# Side-chain swaps in a minibinder against Jg14371

The target is the Jg14371 protein of Pararge aegeria aegeria: MTEHFGTGSMLLKMGIFDDPTCRACNEDVESMEHLLRECDGLAKKRLELLGVAYPQPEDYCASNLKASIKLLEWIFEAI

The starting binder is: DDFDEIIKKYKKILKKKKLSSKELSKLFMELIKDVFKALKKEIKKNPKKVKKIIKKAIKIMIEILKLMLEILKNQ

A model of the two together, with the target as the first chain:
Amino acid sequence: MTEHFGTGSMLLKMGIFDDPTCRACNEDVESMEHLLRECDGLAKKRLELLGVAYPQPEDYCASNLKASIKLLEWIFEAI
Amino acid sequence: DDFDEIIKKYKKILKKKKLSSKELSKLFMELIKDVFKALKKEIKKNPKKVKKIIKKAIKIMIEILKLMLEILKNQ
Repeated sequence: MTEHFGTGSMLLKMGIFDDPTCRACNEDVESMEHLLRECDGLAKKRLELLGVAYPQPEDYCASNLKASIKLLEWIFEAI
Repeated sequence: DDFDEIIKKYKKILKKKKLSSKELSKLFMELIKDVFKALKKEIKKNPKKVKKIIKKAIKIMIEILKLMLEILKNQ
């Protein structure tokens, strides 16, 4: 007998995001690119730390390295 | 493993004395791609250790980004 958790359910257990209906999470919620740019569940934290909820690749530029490090540190502790 | 190769690659690249912010931004995007590939491969090898593998990937990214930050501070 196997128990299967949906991908959104796993991330809720890990405390990574607040909204299990995130559209991008249905593709690959464990992807680092998804967590950094696309995940609706992290949009608030990205807005708080980066100043933009859905960053472009250029928003992870040299001027945002410190904020990017803080976001990654927060994710590291949350999971 | 593939994460060790990523660390070696970026430490070698970042040894250059002068890297522009544009070059560092490009390297950051390449780092994300490299880490993503290694993450998928390692999870296939060790599906019981998904949480540990994700944490290792994040730690490596933080380490390399801190090196990039040091380069900017010295310019």

All structures and effects on binding described here are computed predictions, not laboratory measurements.

## Ile32Gln

What happens when Ile32, on the binder's second helix and resting against target Leu36, becomes glutamine?

Predicted affinity is much higher, and this mutant becomes the reference, the design that later swaps build on and are compared with. Gln32 only grazes target Pro57 and Tyr60, but the binder shifts: its Phe28 reaches target Cys61, and its Phe36 leaves target Ser31 for Glu33 and Leu36. The gain probably comes from this repositioning.

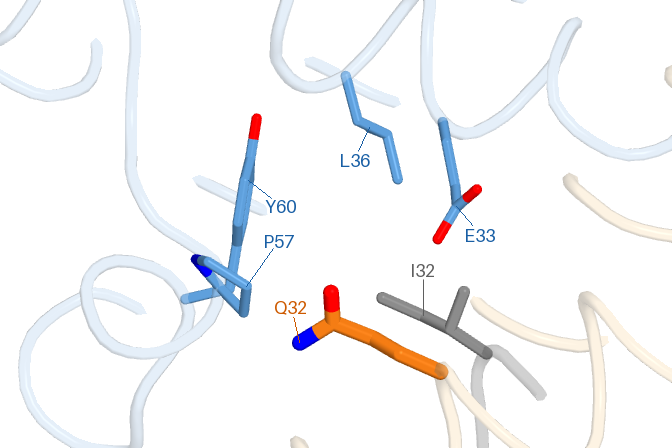
Ile32Gln, with the old side chain gray, the new one orange, and target Glu33, Leu36, Pro57 and Tyr60 blue. Here and below, any dashes link polar atoms that lie close in one sampled model; some don't hold up in repeat predictions, and the text doesn't count them.

## Lys37Leu

Binder Lys37 has no lasting contact with the target, so what does leucine do there?

Predicted affinity holds steady, and the reference stays. Leucine finds no partner either, which suggests this position lies outside the interface.

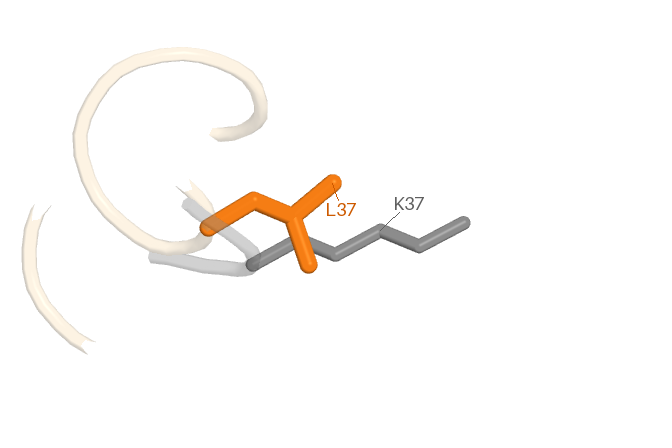
Lys37Leu, with no target residue near enough to draw.

## Ile62Arg

How does arginine fare in place of Ile62, which lies on the binder's third helix against target Leu72 and Glu73?

The swap is expected to reduce affinity sharply and is dropped. The mutant cannot be placed reliably on the target. Although Glu73 offers an opposite charge, a long, charged side chain probably fits poorly in this tightly packed spot.

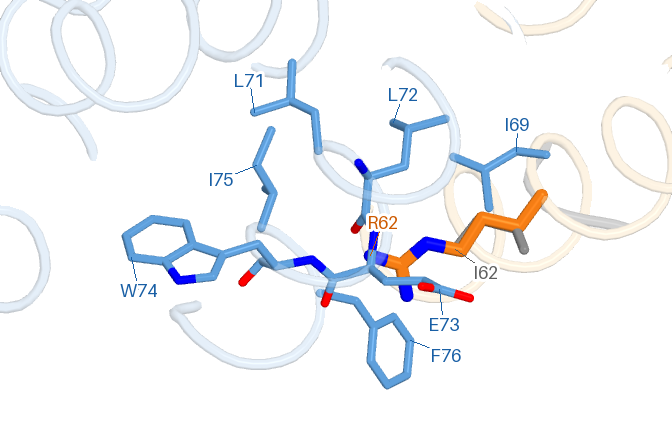
Ile62Arg, overlaid on the reference pose, near target Ile69, Leu72, Glu73 and Phe76.

## Lys51Tyr

What if tyrosine replaces binder Lys51, which touches target Ile79 and hydrogen-bonds to its backbone?

Little change in affinity is predicted, so lysine stays. Tyrosine still leans on target Ile79 but lacks the hydrogen bond, which may therefore contribute little.

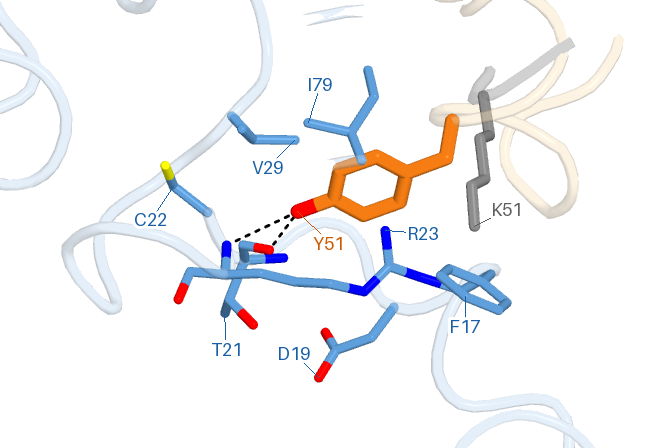
Lys51Tyr near target Phe17, Asp19, Arg23 and Ile79.

## Lys55Met

Binder Lys55 lies along target Phe76 and Ile79, hydrogen-bonding to the Phe76 backbone. How does methionine compare?

Predicted affinity is similar, and the swap is not kept. Methionine touches the same residues without the bond, so its nonpolar chain seems an adequate substitute for lysine's.

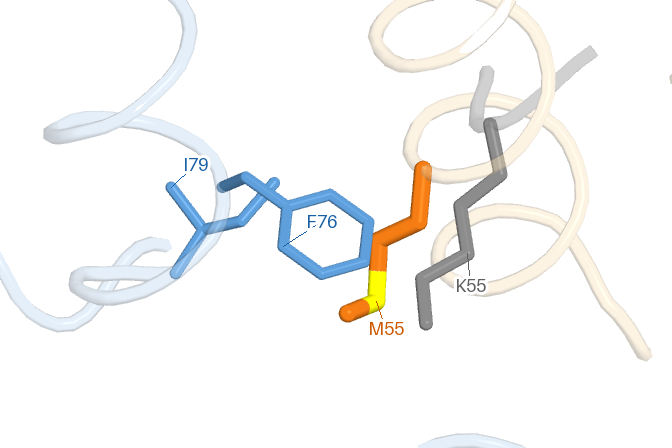
Lys55Met beside target Phe76 and Ile79.

## Ser21Lys

What comes of putting lysine at binder Ser21, which just brushes target Ala62?

The reference stands, with predicted affinity essentially unchanged. Lysine settles against target Ala62, but this peripheral contact apparently adds little.

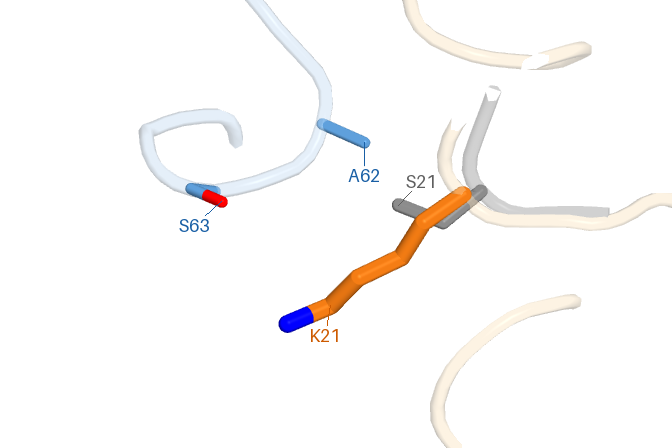
Ser21Lys beside target Ala62 and Ser63.

## Ile62Pro

What does proline do at binder Ile62, the neighbor of target Leu72 and Glu73?

Predicted affinity is far lower, and isoleucine is retained. No dependable arrangement of the complex emerges. Proline may disrupt the helix, and the arginine result suggests that losing isoleucine's packing also matters.

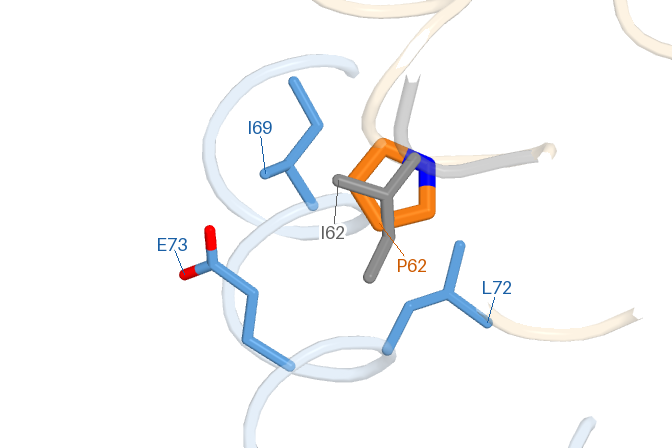
Ile62Pro, overlaid on the reference pose, near target Ile69, Leu72 and Glu73.

## Phe28Ile and Leu39Gln

Binder Phe28 contacts target Tyr60, Cys61, Leu65 and Ser68, while binder Leu39 meets target Val29 and Met32. What if they become isoleucine and glutamine, respectively?

Together the swaps are expected to enhance affinity, and both enter the reference. Ile28 retains target Tyr60 and Cys61, while Gln39 touches target Ser31 and Met32 and hydrogen-bonds to the Met32 backbone. Binder Gln32 and Lys51 also gain bonds to the backbones of target Pro57 and Asp19. These bonds may outweigh the lost packing, though neither swap can be credited alone.

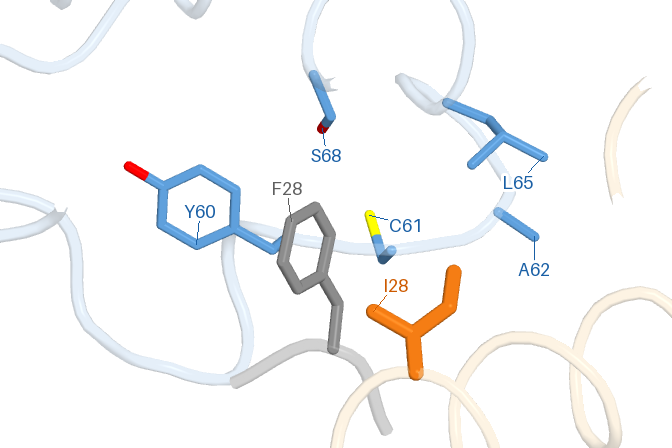
Phe28Ile near target Tyr60, Cys61, Leu65 and Ser68.

## Val50Pro

Val50 begins the binder's third helix and skims target Val29 and Glu30. How does proline fare here?

Predicted affinity is higher, making this mutant the reference. Pro50 rests against target Pro20, and in the preceding binder loop, Pro47 meets target Phe17 and Lys49 forms a salt bridge with target Asp18. Proline suits the start of a helix, and its rigidity may hold the loop toward the target.

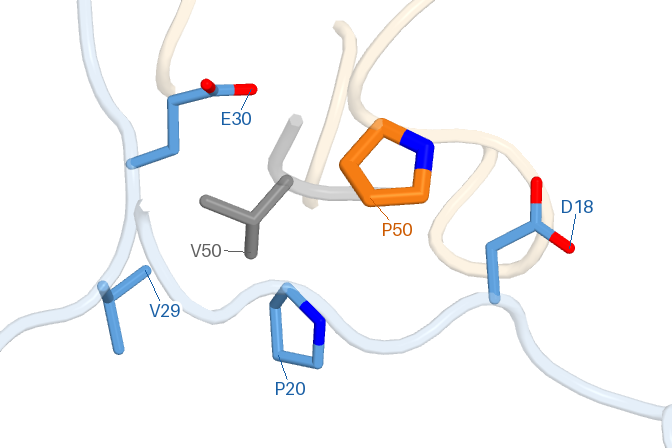
Val50Pro near target Asp18, Pro20, Val29 and Glu30.

## Gln32Asn

Binder Gln32 now sits against target Pro57 and Tyr60, hydrogen-bonded to the Pro57 backbone. What follows from shortening it to asparagine?

This swap is expected to reduce affinity, so glutamine stays. Asparagine loses the bond and scarcely reaches either residue. It carries the same amide group, so length is the likely difference.

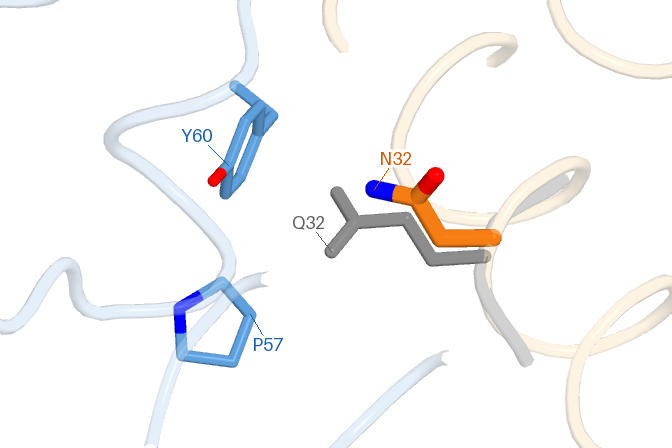
Gln32Asn beside target Pro57 and Tyr60.

## Lys66Asp

What if aspartate reverses the charge of binder Lys66, which touches target Ile69 and forms a salt bridge with target Glu73?

Predicted affinity hardly moves, and the reference is unchanged. Aspartate loses the bridge and only grazes target Ile69. The bridge may be worth little, as is common when water competes for the charges.

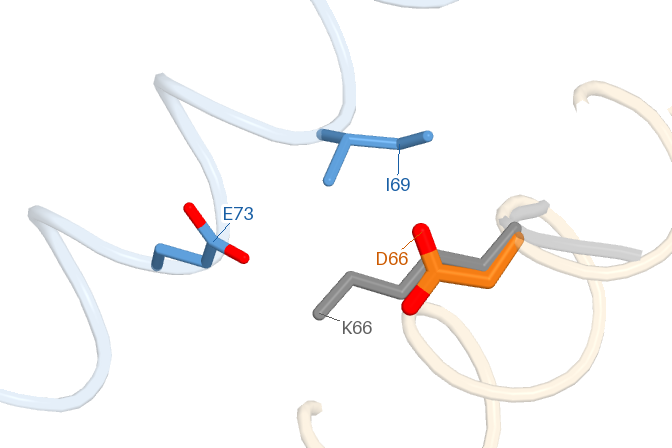
Lys66Asp beside target Ile69 and Glu73.

## Met29Lys

How does lysine compare with binder Met29, which lies against target Pro57 and Glu58?

The two are about level in predicted affinity, and methionine remains. Lysine gives up target Pro57 but forms a salt bridge with Glu58, apparently for no net benefit.

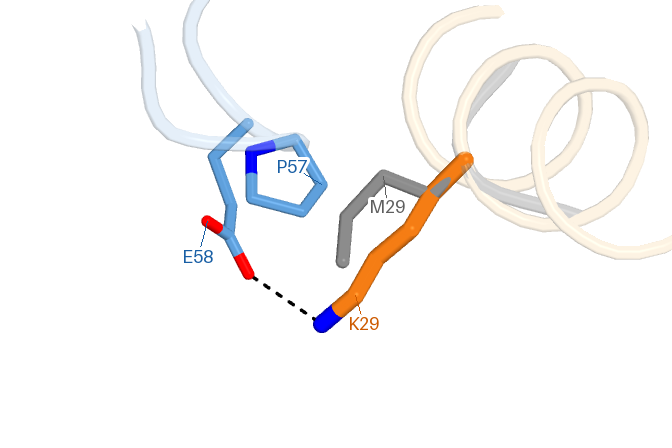
Met29Lys beside target Pro57 and Glu58.

## Lys55Gly and Leu65Ile

Binder Lys55 contacts target Phe76 and Ile79, and binder Leu65 meets the target's own Leu65 and Ile69. What happens with glycine and isoleucine in their respective places?

No clear change in affinity is expected, and neither swap is kept. Gly55 hardly reaches target Phe76, while Ile65 preserves leucine's partners. The side chain at 55 appears dispensable, unless the swaps offset each other.

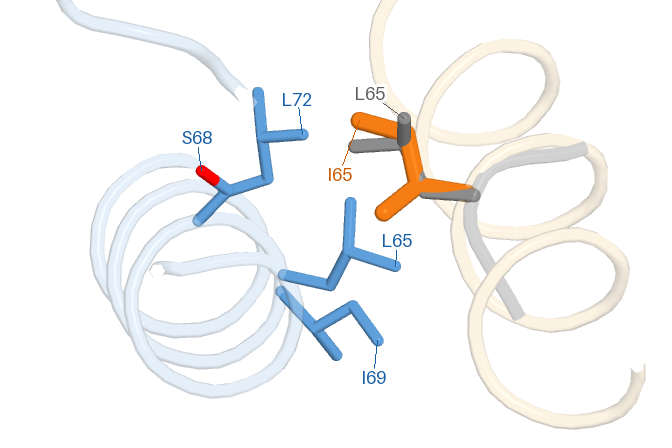
Binder Leu65Ile near target Leu65, Ser68, Ile69 and Leu72.

## Met29Ala

What about trimming binder Met29, beside target Pro57 and Glu58, to alanine?

Predicted affinity stays much the same, and so does the reference. Alanine makes no persistent target contact. Taken with the lysine mutant, this suggests that position 29 contributes little.

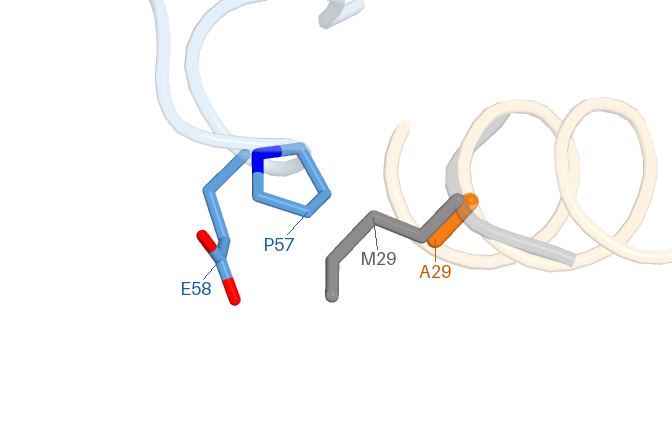
Met29Ala beside target Pro57 and Glu58.

## Ile28His

Binder Ile28 nestles against target Tyr60 and Cys61. What does histidine do there?

The mutant has lower predicted affinity and is set aside. Histidine touches target Tyr60 and hydrogen-bonds to its backbone but loses Cys61, and distant salt bridges to target Asp18 and Glu30 disappear. A polar ring probably suits this largely nonpolar patch less well.

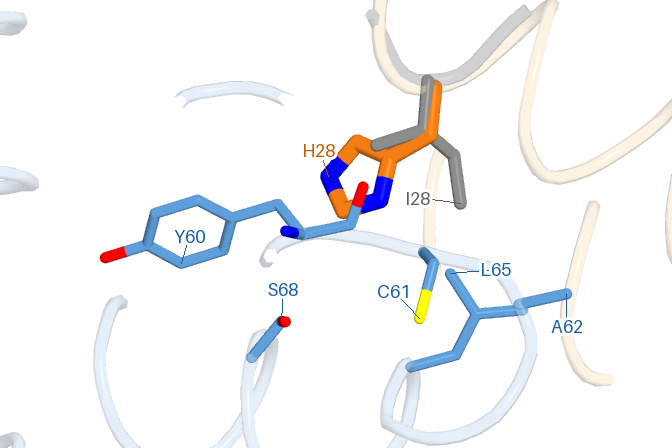
Ile28His near target Tyr60, Cys61, Leu65 and Ser68.

## Leu72Asp

What is the effect of aspartate at binder Leu72, which touches target Ala62 near the end of the third helix?

The swap is predicted to be roughly neutral for affinity and is not adopted. Aspartate only brushes target Ala62 and Leu65, and at this edge its charge can probably stay in water.

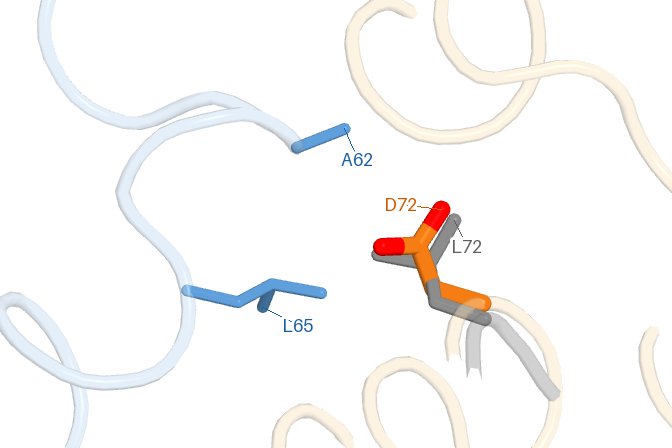
Binder Leu72Asp beside target Ala62 and Leu65.

## Leu69Ile

Binder Leu69 sits among target Leu65, Lys66 and Ile69. How does isoleucine compare?

Predicted affinity is comparable, and leucine stays. Isoleucine keeps the same partners, so this surface seems to accept either branching pattern.

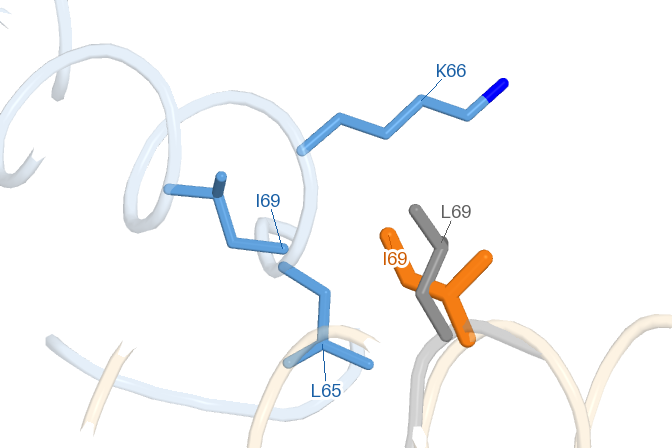
Binder Leu69Ile near target Leu65, Lys66 and Ile69.

## The resulting design

The best design carries Phe28Ile, Ile32Gln, Leu39Gln and Val50Pro, and its predicted affinity is much higher than the starting binder's.

Its sequence is: DDFDEIIKKYKKILKKKKLSSKELSKLIMELQKDVFKAQKKEIKKNPKKPKKIIKKAIKIMIEILKLMLEILKNQ

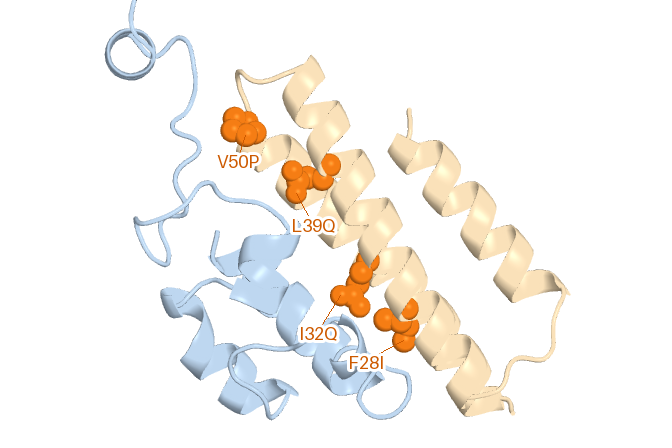
The final complex, with the target pale blue, the binder pale orange and the swapped side chains as orange spheres.

## What does this target want from a binder?

The predictions favor a nonpolar face on the third helix, with binder Ile62 against target Leu72 and Glu73. Binder Phe36, Ile58, Met61, Leu65 and Leu69 extend the packing over target Met32, Leu36, Leu65, Ile69 and Phe76, though their importance is inferred from contacts alone.

On the second helix, they favor a nonpolar residue such as isoleucine at 28 and glutamine at 32, long enough to reach the backbone of target Pro57. Glutamine at 39 adds a bond to the target backbone, but was tested only alongside Ile28. Proline is favored at 50, where the third helix begins.

The predictions argue against arginine or proline at binder position 62, histidine at 28 and asparagine at 32. Binder positions 21, 29, 37, 51, 55, 66 and 72 tolerate the swaps tried, even where a salt bridge comes or goes.